Reading an antibody interface with a NIPSNAP family protein

An isoleucine on a helix of the target, a NIPSNAP family protein from Gluconacetobacter, lies where the heavy and light chains of an antibody Fv converge. Around it, helices and strands offer a mixture of nonpolar and charged side chains. Every structure and effect on binding described here is computed, not measured by experiment.

Target sequence: MISEERKYRLVPGSMAEFISLYKAEGYPIISRYATLVGCWTHESGVLNTISFIWSYDSFVERDRQRQLLAANPQWQDFNRKIIGFITFQESIFLKSISLS

Starting binder: VH: EVQLVESGGGLVQPGGSLRLSCATSGFSIGQSFMSWVRQAPGKGLVWIGEVTAGTDETNYTPSLKDQFTISRDNAKNTLYLQMNSLRAEDTAVYYCTRGLDLGDIPIQGILEYWGQGTLVTVSS VL: DIQMTQSPSSLSASVGDRVTITCRASQDIKKWLNWYQQKPGKAPKLLIYYTSRLQSGVPSRFSGSGSGTDFTFTISSLQPEDIATYYCQQSDSSPVTFGQGTKLEIK

Binder residues carry the prefix H: (heavy) or L: (light), and target residues, such as that isoleucine, Ile83, carry none. Numbering runs sequentially along each chain. Each mutant is built from and compared with the parent sequence, meaning the best design so far.

1. Problem: True or false: with lysine in place of L:Trp32, the mutant is predicted to bind less tightly than the parent sequence. Solution: True, far less tightly. This CDR-L1 tryptophan rests against Arg80 and Ile83, and with lysine the complex cannot be modelled reliably. A likely reason is that lysine removes a broad ring and brings positive charge toward an arginine.

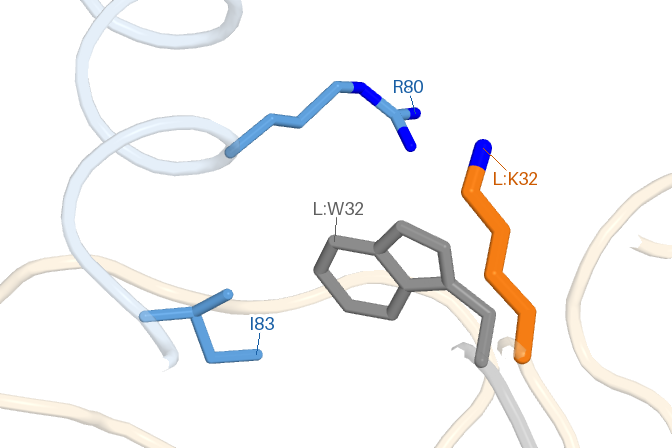
Lysine in place of L:Trp32 near Arg80 and Ile83, with the old side chain gray, the new one orange and target residues blue. Dashes in these pictures mark polar contacts in a single prediction; a bond that most other predictions lack is treated as absent in the text.

2. Problem: Were the binder to carry valine in place of L:Tyr50, how would it be expected to fare? Solution: Likely far worse than the parent sequence. The CDR-L2 tyrosine covers Ile83 and Gly84, whereas the mutant finds no dependable binding position. Valine is nonpolar but probably too short to cover the same surface.

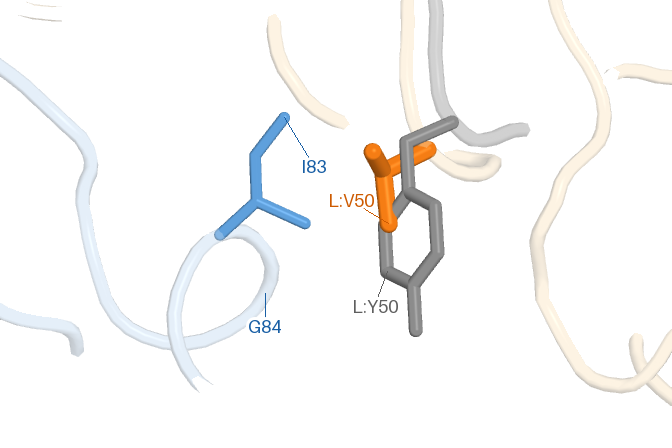
Valine in place of L:Tyr50, with Ile83 and Gly84.

3. Problem: If aspartate in place of H:Ala53 and isoleucine in place of L:Arg53 were the only differences, would predicted binding remain the same? Solution: No, it would fall sharply. The CDR-H2 alanine grazes Ala70, Ala71 and Gln76, and the CDR-L2 arginine hydrogen-bonds to the Gly84 backbone. The mutant's placement is uncertain. Aspartate may sit poorly beside the target's alanines, but the two edits cannot be separated here.

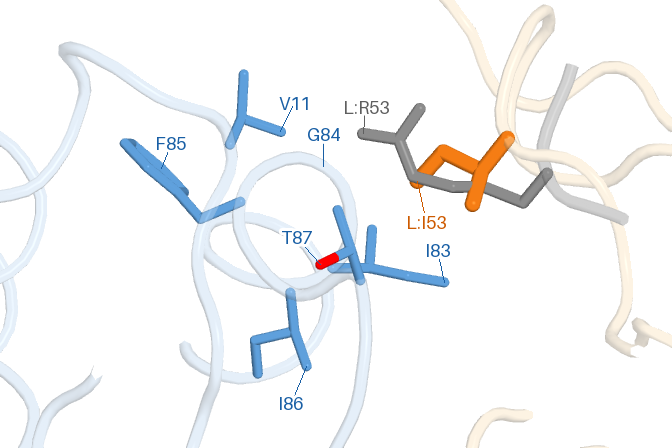
Isoleucine in place of L:Arg53, with Ile83, Gly84 and Ile86.

4. Problem: Verdict on leucine in place of H:Asp104? Solution: Strongly beneficial in the prediction, so this mutant becomes the parent sequence. The CDR-H3 aspartate forms salt bridges with Arg62 and Arg66 but lies close to the like charge of Glu4. Leucine packs against Arg6 and Arg66, and its backbone hydrogen-bonds to Trp75. Nearby, H:Pro106 gains contact with Ala70 and a backbone hydrogen bond to Asn79, while H:Gly103 loses its bond to Gln89. Removing the charge near Glu4 and resettling the loop apparently outweigh the lost salt bridges.

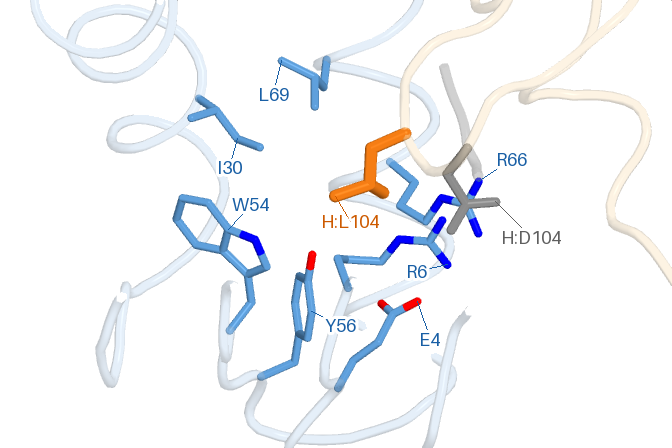
Leucine in place of H:Asp104, with Glu4, Arg6, Tyr56 and Arg66.

5. Problem: Is the target predicted to be bound less tightly with methionine in place of H:Ile107? Solution: Yes, far less tightly. The CDR-H3 isoleucine nestles against Asn79 and Ile83, while methionine makes no lasting contact. L:Arg53 gains a hydrogen bond to the Ile83 backbone, but H:Leu102 leaves Ile86, H:Ile105 leaves Tyr8, and H:Gln31 loses its bond to the Asp63 backbone. The branched side chain may brace the loop in a way flexible methionine cannot.

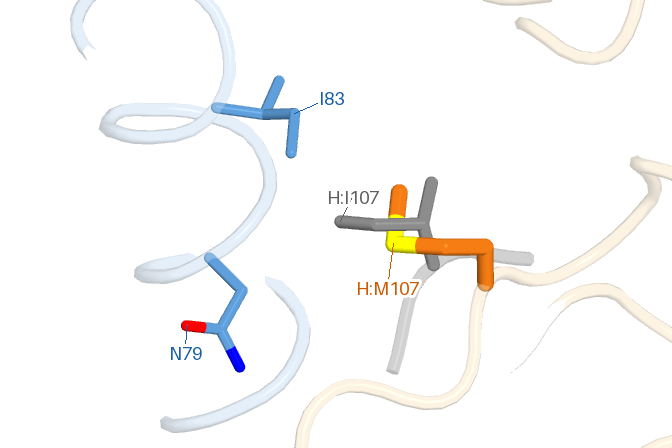
Methionine in place of H:Ile107, with Asn79 and Ile83.

6. Problem: True or false: phenylalanine in place of L:Trp32 is predicted to weaken binding. Solution: True, it weakens it. The smaller ring keeps contact with Arg80 but no longer reaches Ile83. L:Lys30 also comes near the like charge of Arg80, and H:Pro106 loses Ala70. An aromatic ring seems to do part of the job, with tryptophan's breadth needed to span both target residues.

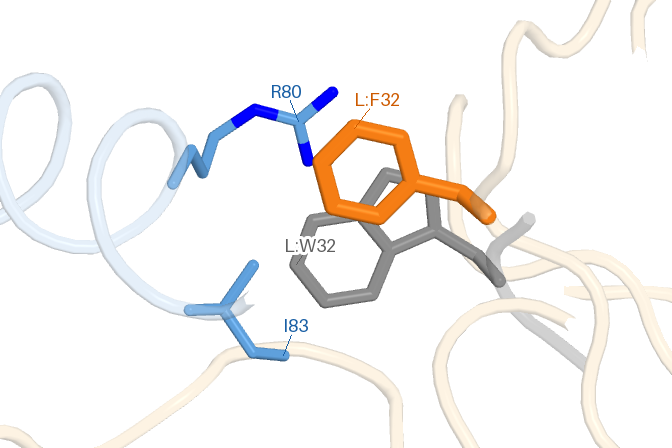
Phenylalanine in place of L:Trp32, with Arg80 and Ile83.

7. Problem: Were the binder to carry lysine in place of H:Gln31 and glutamate in place of L:Asp92, how would it be expected to fare? Solution: Likely much worse than the parent sequence. In CDR-H1, lysine still packs against Arg66 and Gln67 but trades glutamine's hydrogen bonds to Asp63 and Arg66 for a salt bridge with Asp63. In CDR-L3, glutamate keeps the Arg80 salt bridge and adds a backbone hydrogen bond. H:Ser28 loses its bond to Asp63, and H:Pro106 leaves Ala70. The charge pairs evidently fail to compensate, though neither edit can be blamed alone.

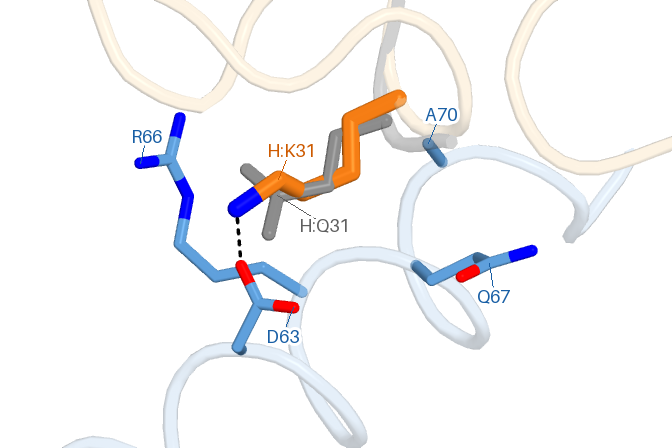
Lysine in place of H:Gln31, with Asp63, Arg66 and Gln67.

8. Problem: If glutamate in place of L:Trp32 were the only difference, would predicted binding remain the same? Solution: No, it would drop steeply. Glutamate could in principle pair with Arg80, yet no trustworthy complex emerges. With both charges faring badly here, the ring's coverage of Arg80 and Ile83 appears to be what matters.

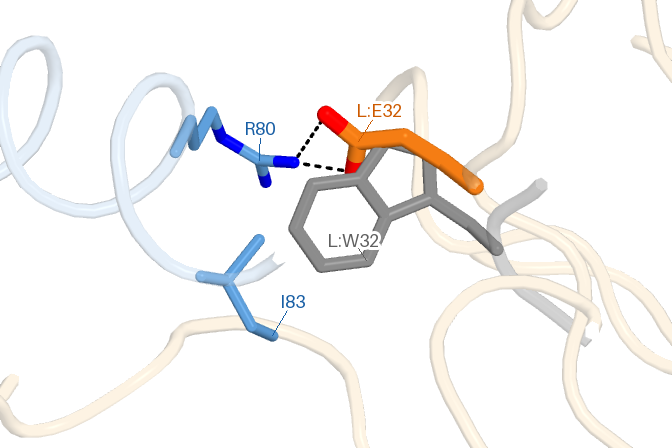
Glutamate in place of L:Trp32, with Arg80 and Ile83.

9. Problem: Verdict on leucine in place of H:Gly30? Solution: Detrimental to predicted binding. This CDR-H1 glycine only brushes Gln67. Leucine packs against it, but H:Ser28 loses its hydrogen bond to Asp63. The added bulk may shift a loop that benefits from glycine's backbone freedom.

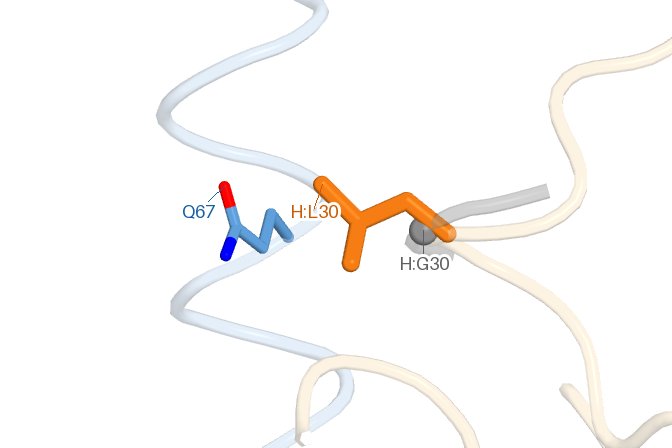
Leucine in place of H:Gly30, with Gln67.

10. Problem: Is the target predicted to be bound less tightly with glycine in place of L:Arg53? Solution: No, more tightly, and this mutant becomes the parent sequence. Arginine's hydrogen bond to the Gly84 backbone disappears, glycine makes no stable contact, and H:Ser28 loses its bond to Asp63. The contacts do not explain the gain, but they suggest that the arginine is dispensable.

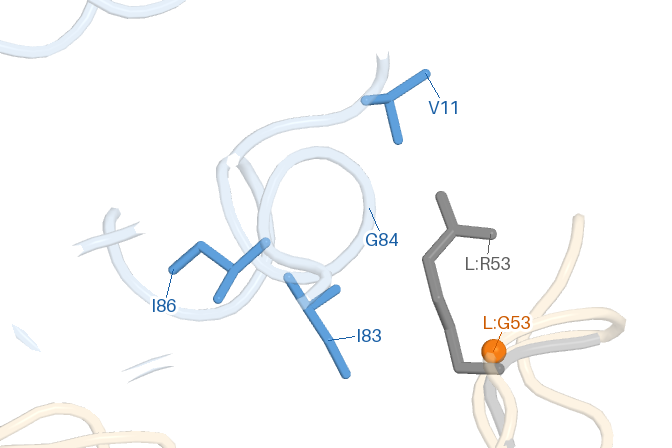
Glycine in place of L:Arg53, with Ile83, Gly84 and Ile86.

11. Problem: True or false: proline in place of H:Gln31, together with glutamine in place of H:Leu104, is predicted to weaken binding. Solution: False; it strengthens it, and both edits pass into the parent sequence. Proline keeps the packing against Arg66 and Gln67 while giving up hydrogen bonds to Asp63 and Arg66. H:Gln104 loses leucine's contact with Arg6 but retains Arg66 and the backbone bond to Trp75. Proline may stiffen CDR-H1, and neutral glutamine may suit its charged surroundings, but the credit cannot be divided.

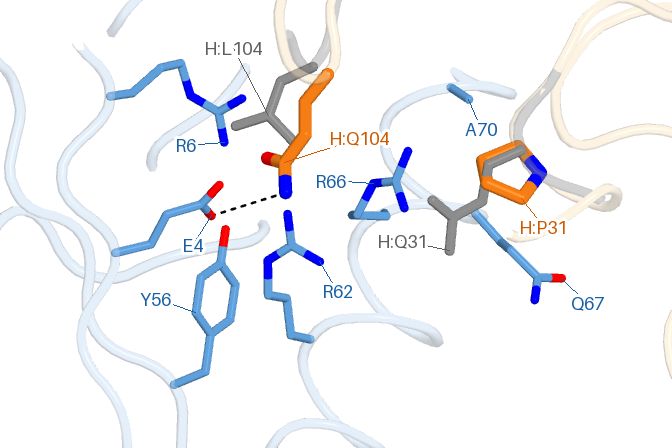
Glutamine in place of H:Leu104 and proline in place of H:Gln31, with Glu4, Arg6, Arg66 and Gln67.

12. Problem: Were the binder to carry threonine in place of H:Ala53 and tyrosine in place of H:Asp101, how would it be expected to fare? Solution: Likely far worse than the parent sequence. The alanine lies just within reach of Ala70, Ala71 and Gln76, and the CDR-H3 aspartate forms a salt bridge with Arg66. The mutant has no reliable docked arrangement. Crowding by threonine, loss of the charge pair, or both could be responsible.

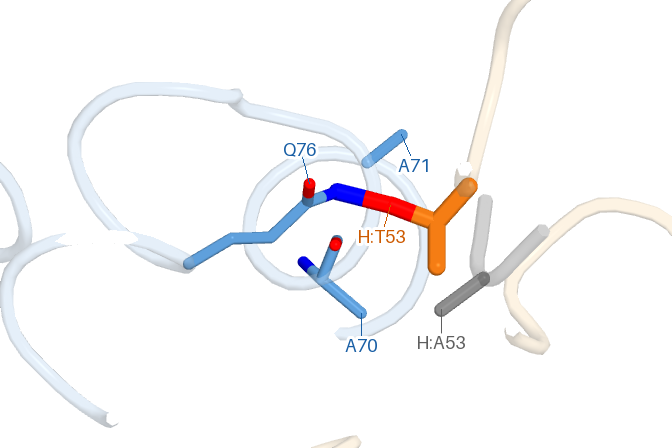
Threonine in place of H:Ala53, with Ala70, Ala71 and Gln76.

13. Problem: If leucine in place of H:Gly54 were the only difference, would predicted binding remain the same? Solution: No, it would decrease greatly. This CDR-H2 glycine skims Gln67, Ala70 and Ala71, and with leucine the binder cannot be placed with confidence. The loop probably passes too close to the helix to admit a large side chain.

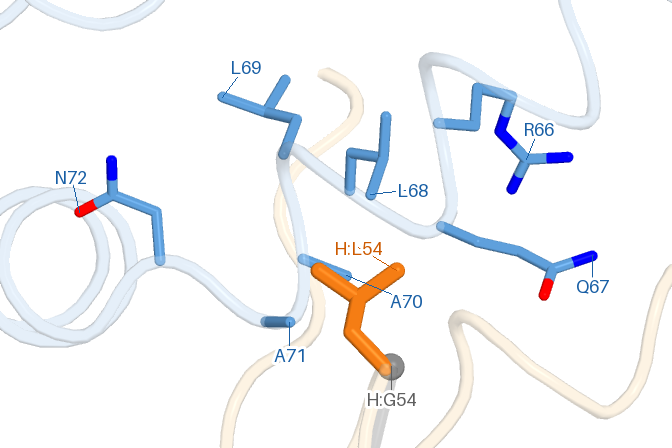
Leucine in place of H:Gly54, overlaid on the parent's pose, with Gln67, Ala70 and Ala71.

14. Problem: Verdict on isoleucine in place of H:Pro31 together with phenylalanine in place of L:Trp32? Solution: Detrimental in the prediction. Isoleucine packs against Arg66 and Gln67 as proline does. Phenylalanine again loses Ile83, and L:Lys30 again approaches Arg80. Since phenylalanine is unfavorable alone in mutant 6, it could account for the decline, leaving isoleucine's effect unresolved.

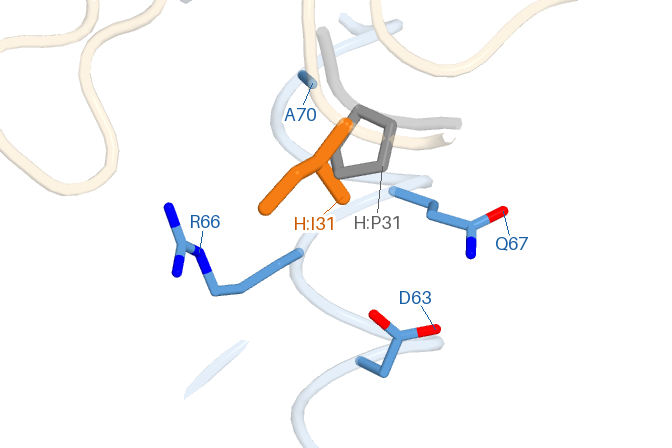
Isoleucine in place of H:Pro31, with Arg66 and Gln67.

15. Problem: Is the target predicted to be bound less tightly with leucine in place of H:Ala53? Solution: Yes, much less tightly. Leucine turns a glancing contact into packing against Ala70 and Gln76, and H:Gln104 gains hydrogen bonds to Arg62 and Arg66. However, H:Thr55 leaves Ala71, H:Pro31 leaves Arg66, and the salt bridge between H:Asp101 and Arg66 breaks. Leucine seems to act as a wedge, consistent with the poor showing of both earlier mutants that enlarge this residue.

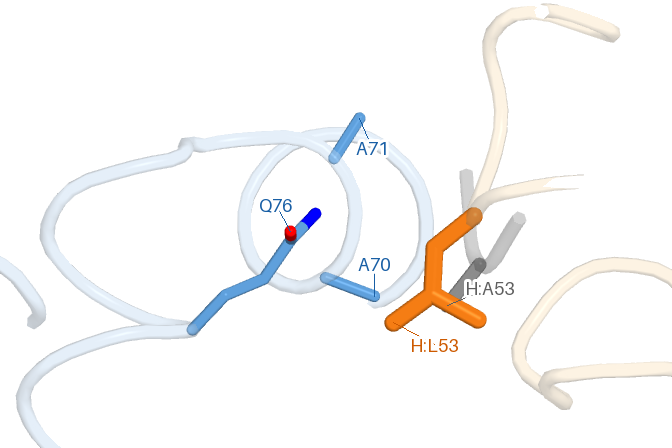
Leucine in place of H:Ala53, with Ala70, Ala71 and Gln76.

16. Problem: True or false: leucine in place of both H:Gly103 and H:Ile107 is predicted to weaken binding. Solution: True, severely. In the parent sequence, the glycine backbone hydrogen-bonds to Tyr8 and the isoleucine lies against Asn79 and Ile83. The mutant yields no convincing complex. Either added bulk or altered branching could distort CDR-H3.

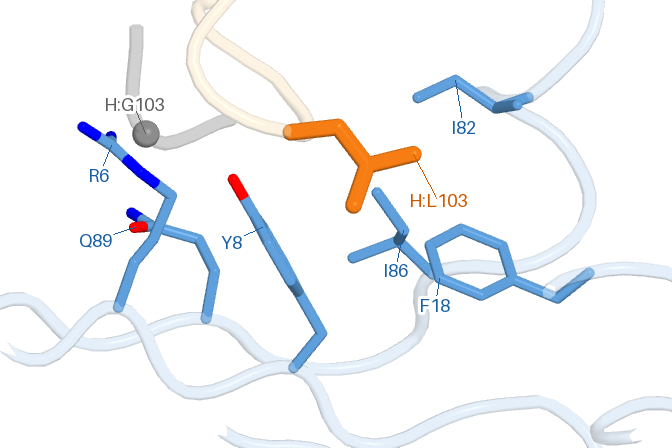
Leucine in place of H:Gly103, overlaid on the parent's pose, with Arg6, Tyr8 and Gln89.

17. Problem: Were the binder to carry tryptophan in place of H:Asp101 and histidine in place of H:Ile105, how would it be expected to fare? Solution: Likely far worse than the parent sequence. The edits remove the Arg66 salt bridge and put a polar ring where isoleucine packs against Tyr8, Asn79 and Ile82. The modelled binding position is unreliable, and either change is a plausible cause.

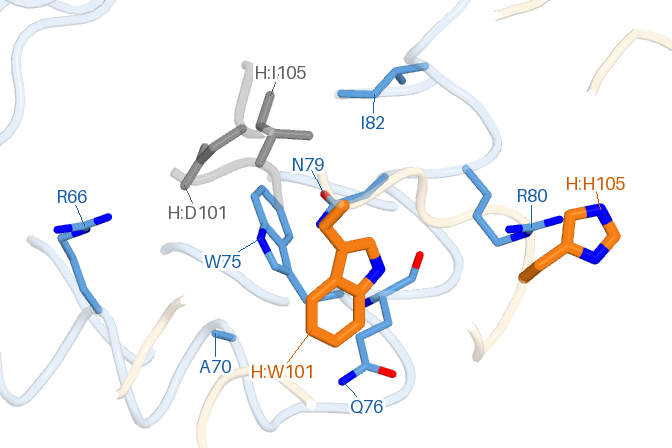
Histidine in place of H:Ile105 and tryptophan in place of H:Asp101, overlaid on the parent's pose, with Arg66, Asn79 and Ile82.

18. Problem: If isoleucine in place of H:Gly103 were the only difference, would predicted binding remain the same? Solution: No, it would fall markedly. Isoleucine keeps the backbone bond to Tyr8 and packs against Arg6, Tyr8, Gln89, Glu90 and Ser91, while H:Leu102 gains Gln89. These added contacts do not explain the loss. The loop may need glycine's small size or backbone freedom, which would also fit mutant 16.

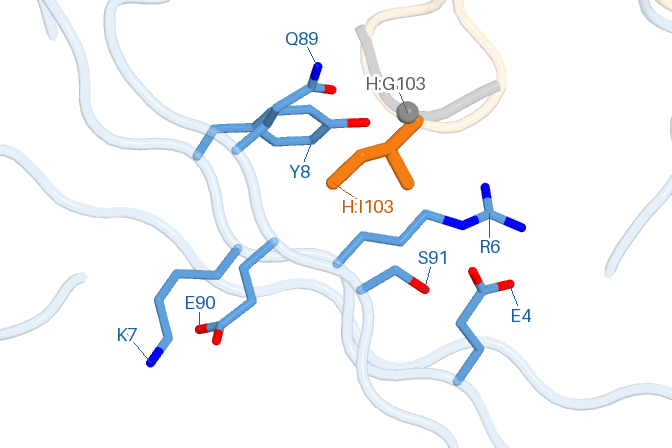
Isoleucine in place of H:Gly103, with Arg6, Tyr8, Gln89, Glu90 and Ser91.

The best design overall is mutant 11, with proline in place of H:Gln31, glutamine in place of H:Asp104 and glycine in place of L:Arg53. Its interface is modelled with confidence, and it is predicted to bind far better than the starting binder.

Final binder: VH: EVQLVESGGGLVQPGGSLRLSCATSGFSIGPSFMSWVRQAPGKGLVWIGEVTAGTDETNYTPSLKDQFTISRDNAKNTLYLQMNSLRAEDTAVYYCTRGLDLGQIPIQGILEYWGQGTLVTVSS VL: DIQMTQSPSSLSASVGDRVTITCRASQDIKKWLNWYQQKPGKAPKLLIYYTSGLQSGVPSRFSGSGSGTDFTFTISSLQPEDIATYYCQQSDSSPVTFGQGTKLEIK

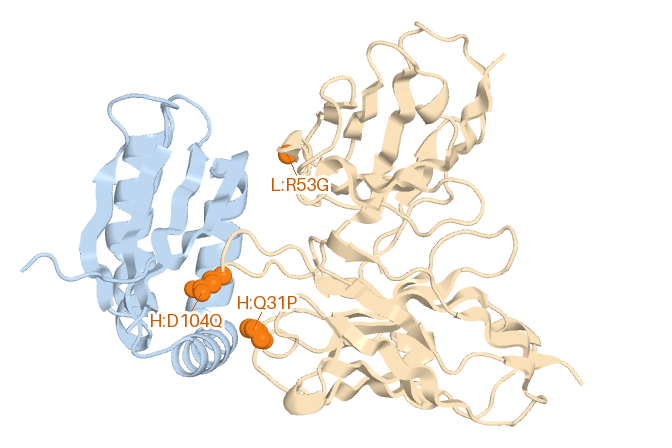
The whole final complex, with the target pale blue, the binder pale orange and side chains that differ from the start as orange spheres.

The predictions favor a binder that surrounds Ile83 with broad rings and branched nonpolar side chains. Tryptophan at L:32 spans Arg80 and Ile83, tyrosine at L:50 covers Ile83 and Gly84, and isoleucine at H:107 fits against Asn79 and Ile83. H:Leu102 and L:Tyr49 join this cluster, though neither is varied. H:Ile105 against Tyr8 and Ile82, and H:Asp101 paired with Arg66, look worth keeping, but they are changed only alongside other edits.

Near Glu4 and Arg66, the predictions favor an uncharged residue at H:104, either leucine or, in company with H:Pro31, glutamine. They also favor staying small, with glycine at H:30, H:54, H:103 and L:53 and alanine at H:53. They disfavor charge at L:32, shrinking L:Trp32 or L:Tyr50, and adding bulk where the heavy-chain loops run close to the target, even when that bulk makes new contacts.